Redesigning a nanobody against a DUF600 family protein

The surface this nanobody covered in the models took in part of a helix, neighbouring strands and nearby loops on its target, a DUF600 family protein from Gammaproteobacteria. Every structure and binding effect here was computed rather than measured.

Target sequence: MSDQALYQKIGQLLVDAGPSNAREIVVRAELFSEGDGGKYEFDYIDNGGVLDWFTPDGRAVGDLTELLVQLRDYFLINDLTAGKGAWSGCEISLAVDKMKLGIKFNYDE

Starting nanobody: EVQLVESGGGLVQAGGSLRLSCAASGFTGDIEEEDWYRQAPGKQRVVVASIPNDGPIRYSNSVKGRFTISRDNAKNTVYLQMNSLKPEDTAVYYCAALVIDSPTGTFFLYWGQGTQVTVSS

Numbering is sequential along each chain, with no antibody scheme. Residues belong to the binder unless marked as the target's.

Round 1 combined E33K, D35N, L109S and Y110M. In CDR1, E33 hydrogen-bonded to the backbone of target G58 and R59, which D35 grazed. In CDR3, L109 paired backbones with target G38 and leaned on the helix, while Y110 touched target F32. The changes made the binder far less sticky in the prediction. No reliable pose emerged, so none could be singled out, and the starting design stayed.

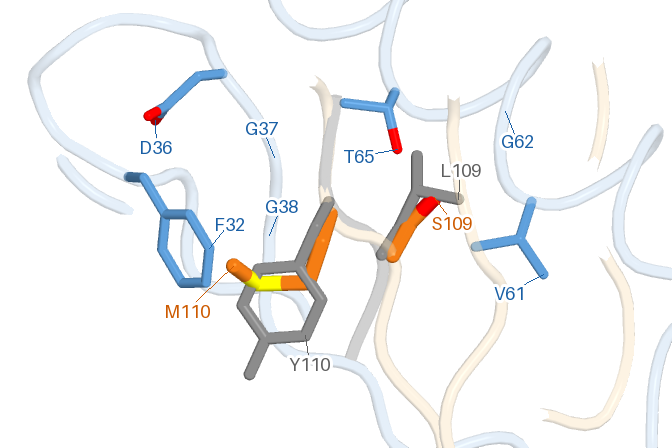
L109S and Y110M overlaid on the earlier pose, with old side chains gray, new ones orange, and target residues including F32, G38 and V61 blue. Throughout, dashed lines are the polar contacts of just the one model drawn; only those that persist from model to model count as bonds in the text.

Round 2 tried R58D and F107A. R58 in CDR2 lay against the likewise positive target R59. F107 in CDR3 paired backbones with target Y40 and touched target F42, W53, T55 and P56. The variant won on predicted affinity, and both changes were kept. D58 formed a salt bridge with target R59, while A107 retained only the backbone bond. Relief of charge repulsion may have outweighed the lost ring contacts, though neither change was tested alone.

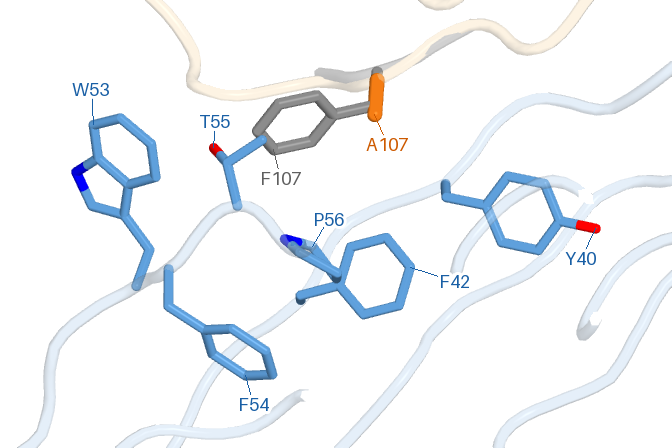
F107A beside target Y40, F42, W53, T55 and P56.

Round 3 brought E33T, D58L, F108K and L109I. E33 and D58 held the start of the target helix, F108 touched target K39, and L109 spanned strand and helix. The computed outcome was a steep decline, and the set was dropped. There was no trustworthy pose to explain it, although a lysine near target K39 could have been repelled.

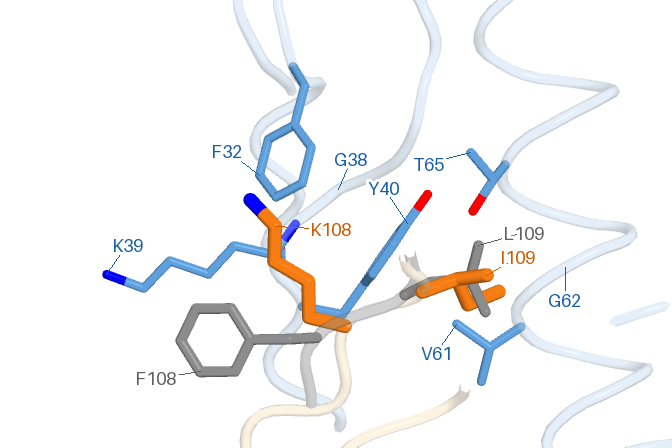
L109I and F108K overlaid on the earlier pose, near target G38, K39 and V61.

Round 4 assessed T106R in CDR3, where threonine touched target K39 and hydrogen-bonded to target E41. The binder was predicted to fall far short of the best design so far. Arginine made a salt bridge with target E41 but sat close to target K39, so repulsion or bulk probably cost more than the bridge returned.

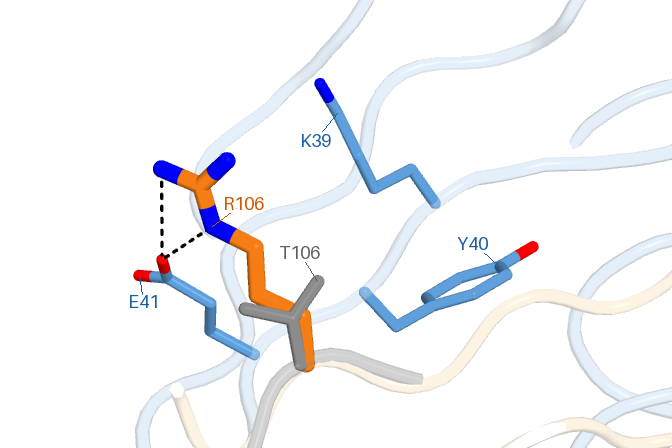
T106R beside target K39, Y40 and E41.

Round 5 made D58L, replacing the aspartate bridged to target R59. This left the modelled binder about as sticky as before, and D58 stayed. Leucine still lay against that arginine, so the bridge seemed dispensable. If this position helped in round 2, removing the positive charge was likely what mattered.

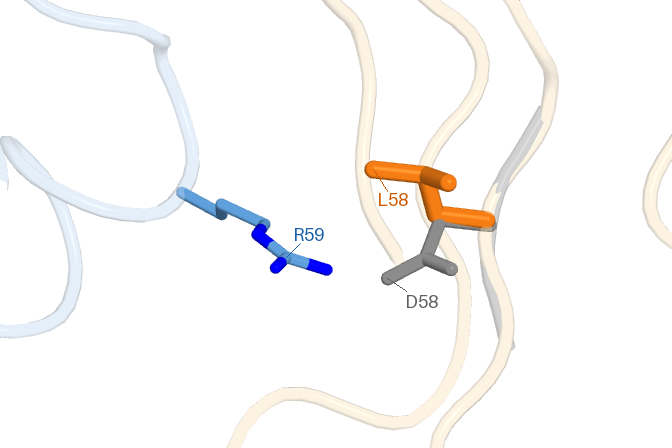
D58L next to target R59.

Round 6 tried T106D, again at the threonine between target K39 and E41. Against the best design so far, it lost on predicted affinity. Aspartate bridged to the lysine but approached the glutamate, mirroring round 4. With opposite charges side by side on the target strand, either charge on the binder apparently met a repelling neighbour.

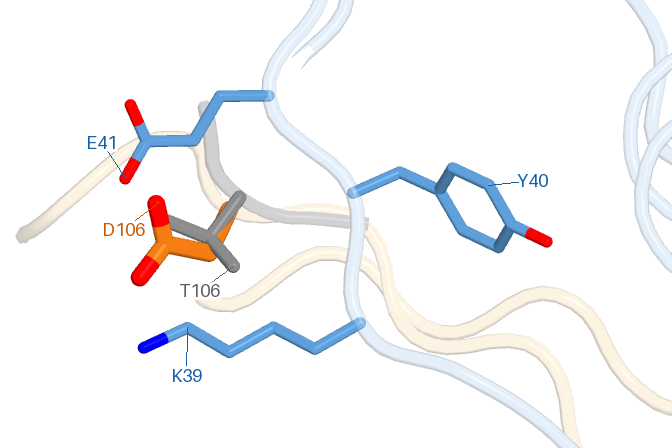
T106D with target K39, Y40 and E41.

Round 7 introduced S102F at a CDR3 serine that grazed target W53. Computed binding was essentially unchanged, and the change was left behind. Phenylalanine also only brushed the tryptophan, so the added ring probably buried little surface.

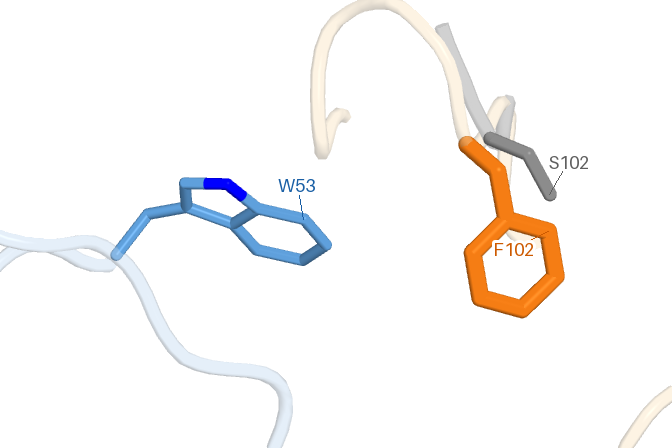
S102F near target W53.

Round 8 assessed G105K, at a CDR3 glycine in faint contact with target Y40 and W53. The binder outperformed the best design so far in the prediction, and K105 was kept. Both K105 and I100 now rested on target W53, although T106 lost contact with target E41. Lysine's long hydrocarbon stem can cover an aromatic ring, which may explain the gain.

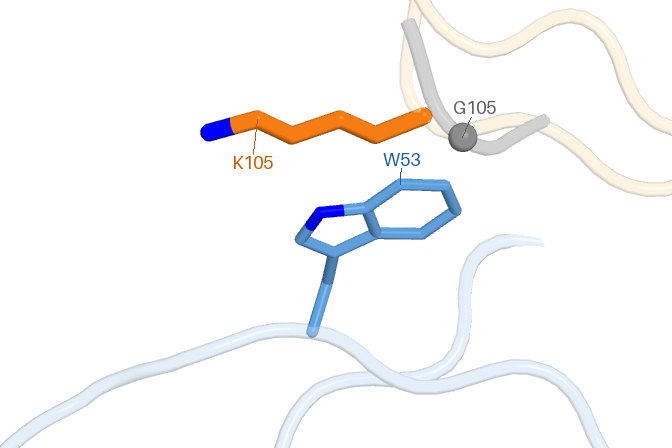
G105K beside target W53.

Round 9 combined K105V, T106D, A107Y and L109I. K105 touched target W53 and T106 target K39, while A107 and L109 paired with the target strand's backbone. The set made the binder much less sticky by calculation, with no dependable pose. T106D had already hurt alone and may have contributed.

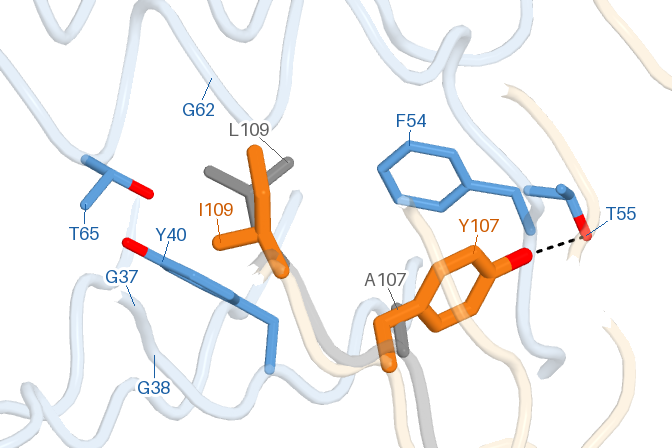
L109I and A107Y among target G38, Y40, T55 and T65.

Round 10 tried L98F, I100T, T106I and F108Y, all in CDR3. L98 touched target G58 and V61, I100 touched target W53 and T55, and the others met target K39. The variant tied on predicted affinity and was set aside. F98 additionally reached target T55 and P56, while T100 nearly lost contact, so gains and losses may have cancelled.

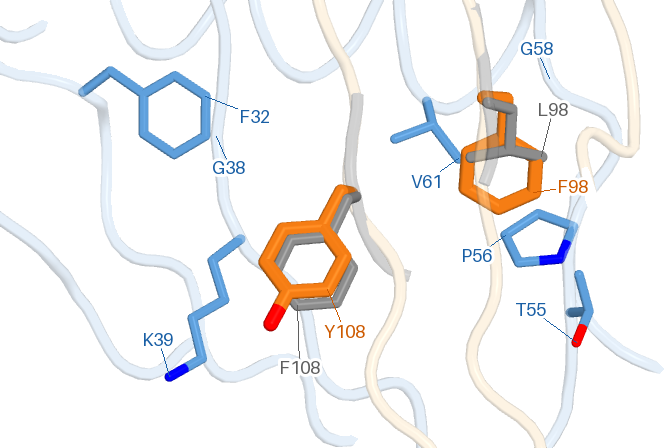
L98F and F108Y with target K39, T55, P56, G58 and V61.

Round 11 made L109T, where leucine lay on V61, G62 and T65 of the target helix. The result was a decline in computed binding. Threonine kept the backbone bond and touched target G37, G38, Y40 and V61, but let go of target G62 and T65. A short, branched side chain probably reached the helix less well.

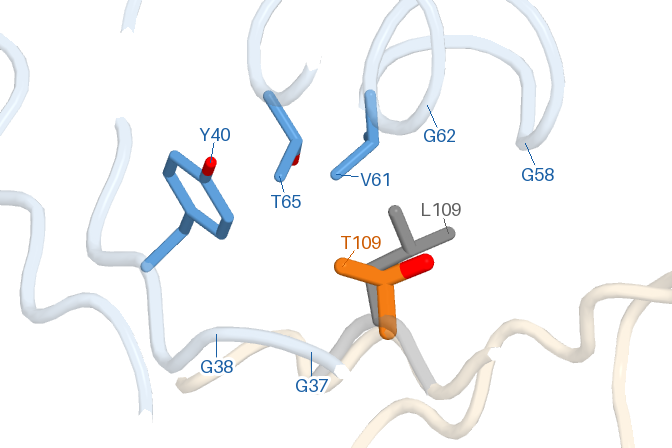
L109T among target G38, Y40, V61, G62 and T65.

Round 12 assessed G29L, P56S, K105R and L109N. G29 and P56 had no lasting target contact, K105 lay on target W53, and L109 met the helix. The binder was predicted to perform like the best design so far, which stayed. R105 still covered the tryptophan, and N109 kept the backbone pairing and hydrogen-bonded to target T65, perhaps compensating for leucine's lost packing.

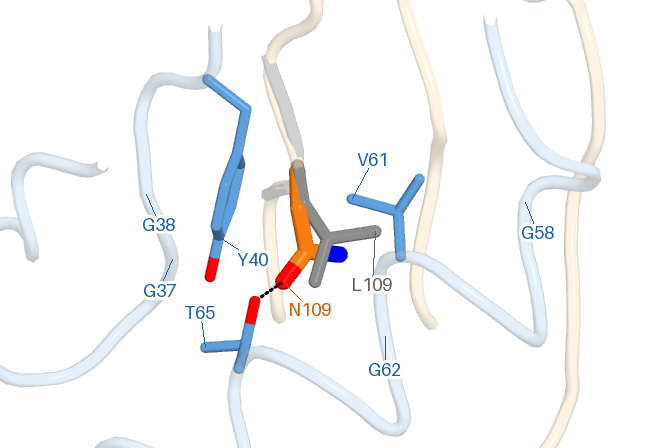
L109N near target G38, V61, G62 and T65.

Round 13 combined L98F, K105R, T106I and A107G. The old residues met the target's helix, W53, K39 and Y40 backbone, respectively. The modelled binder came out neither more nor less sticky, and nothing was kept. Those contacts all survived, and glycine's preserved bond suggested that position 107 worked mainly through its backbone.

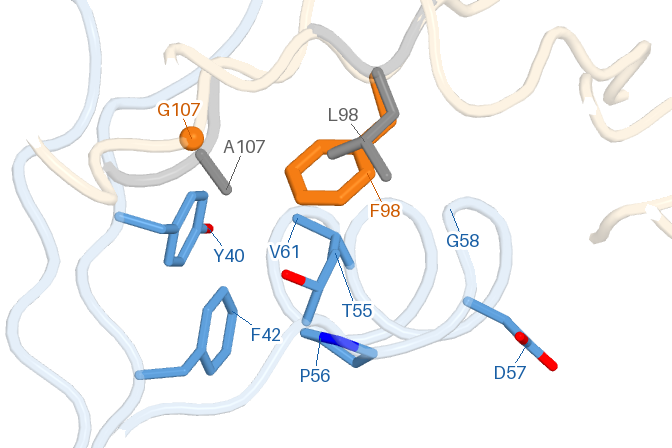
L98F and A107G with target Y40, T55, G58 and V61.

Round 14 paired N53D with S102Y. N53 in CDR2 had no regular partner, and S102 skimmed target W53. Predicted affinity was level with the best design so far, so neither was adopted. D53 found no steady partner either, while Y102 settled against the tryptophan, an added contact with no evident benefit.

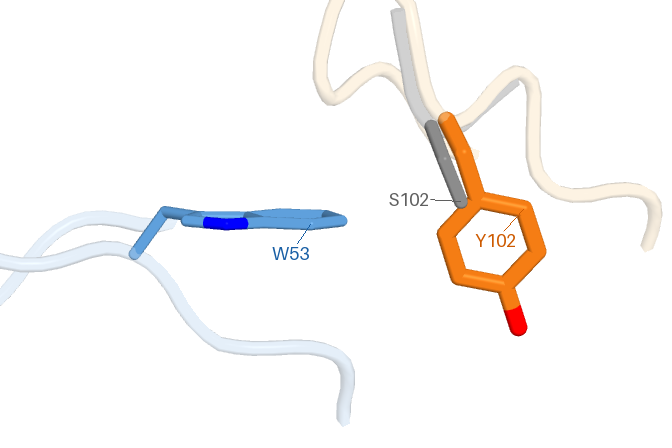
S102Y next to target W53.

Round 15 introduced D35P and S50R. Both old residues lightly touched target R59, and D35 also target G58. Computed binding declined. P35 rested on target G58, and R50 bridged to target D57 while lying against target R59. Proline may have strained the binder's backbone, or positive charge beside that arginine may have been unwelcome.

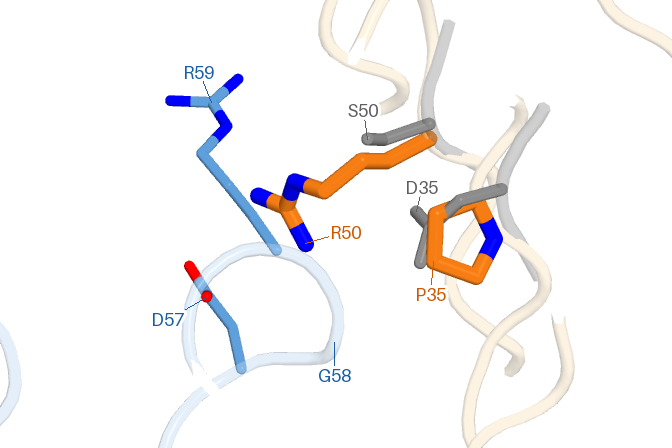
S50R and D35P beside target D57, G58 and R59.

Round 16 assessed E33S, S102M, K105E and L109H. E33 bonded to the target helix's backbone, S102 grazed target W53, K105 covered it, and L109 lay on the helix. The binder was predicted to underperform by a wide margin. M102 and E105 contacted target W53, but I100 left it, H109 lost target T65, and S33 lost the backbone bonds. Glutamate suits the exposed amides at a helix's start, making E33S a plausible but unproven cause.

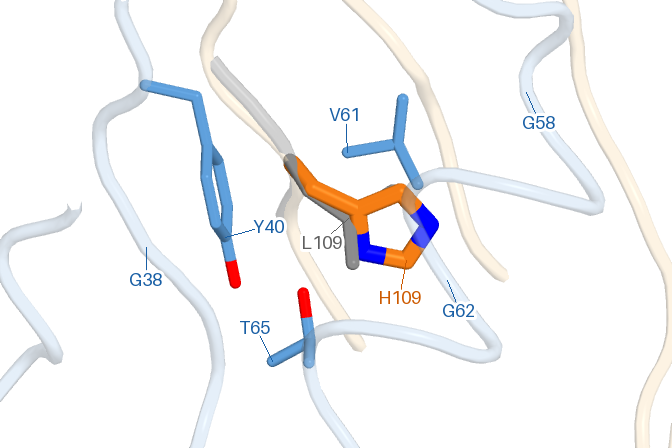
L109H among target G38, V61, G62 and T65.

Round 17 combined L98F, S102Y, F108Y and L109Y. Both leucines lay on the target helix, S102 brushed target W53, and F108 touched target K39. The changes made the binder stickier in the prediction, and all were kept. F98 and Y109 covered target G58 and V61, with Y109 also touching target G62 and retaining its backbone bond. Y102 met target W53, and Y108 target K39. Glycines leave a helix face open, which probably suited broad rings. Only L109Y had not already appeared in a tie, but it was never isolated.

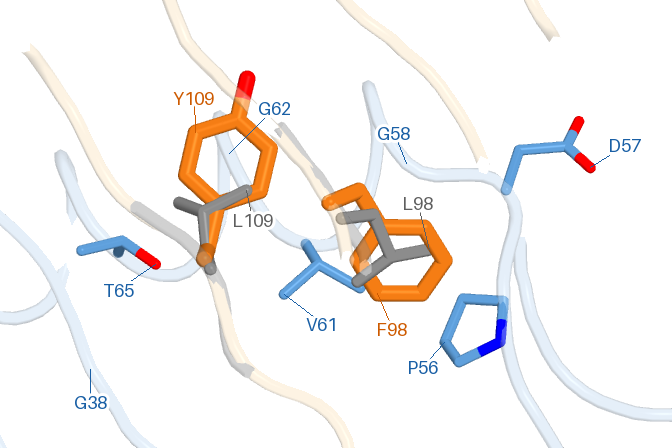
L109Y and L98F with target G38, G58, V61 and G62.

Round 18 tried S50T, at the CDR2 serine just within reach of target R59. It tied on predicted affinity and was not kept. Threonine's contact was equally faint, so its extra methyl group likely added little.

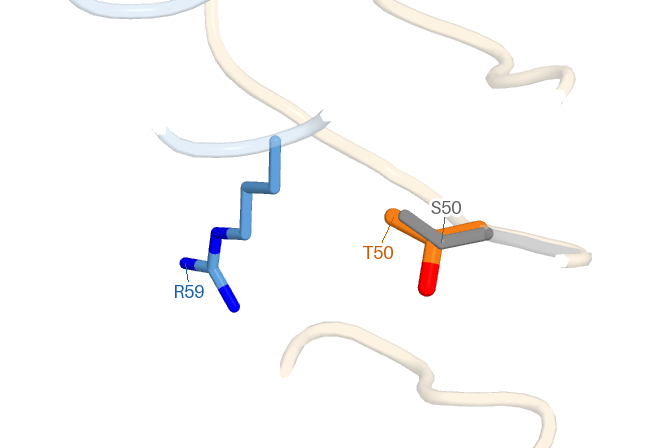
S50T near target R59.

The best design overall came from round 17 and carried R58D, L98F, S102Y, G105K, F107A, F108Y and L109Y. It was predicted to bind far better than the start, with a confidently modelled interface.

Final sequence: EVQLVESGGGLVQAGGSLRLSCAASGFTGDIEEEDWYRQAPGKQRVVVASIPNDGPIDYSNSVKGRFTISRDNAKNTVYLQMNSLKPEDTAVYYCAAFVIDYPTKTAYYYWGQGTQVTVSS

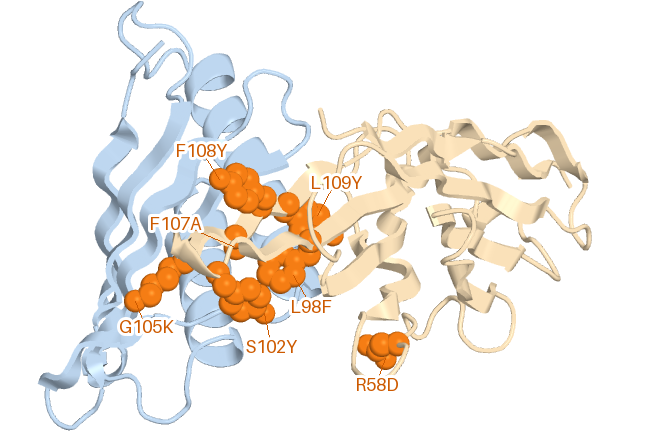
The whole final complex, with the target pale blue, the binder pale orange, and side chains that differ from the start as orange spheres.

Taken together, the predictions favored a binder whose backbone paired with target Y40, G38 and D36 through positions 107, 109 and 111. A small side chain sufficed at 107. Aromatic rings at 98, 102, 108 and 109 did well as a group, and a long side chain at 105, lysine or perhaps arginine, suited target W53. The best model also retained E33 at the start of the target helix and framework Y37, R45 and W111 along it, though none was tested alone.

The predictions favored an acidic or neutral residue at 58, facing target R59, and an uncharged one at 106. They argued against threonine at 109 and against D35P with S50R. Every set that replaced E33 also fared far worse in the models, so that glutamate looked safest left in place.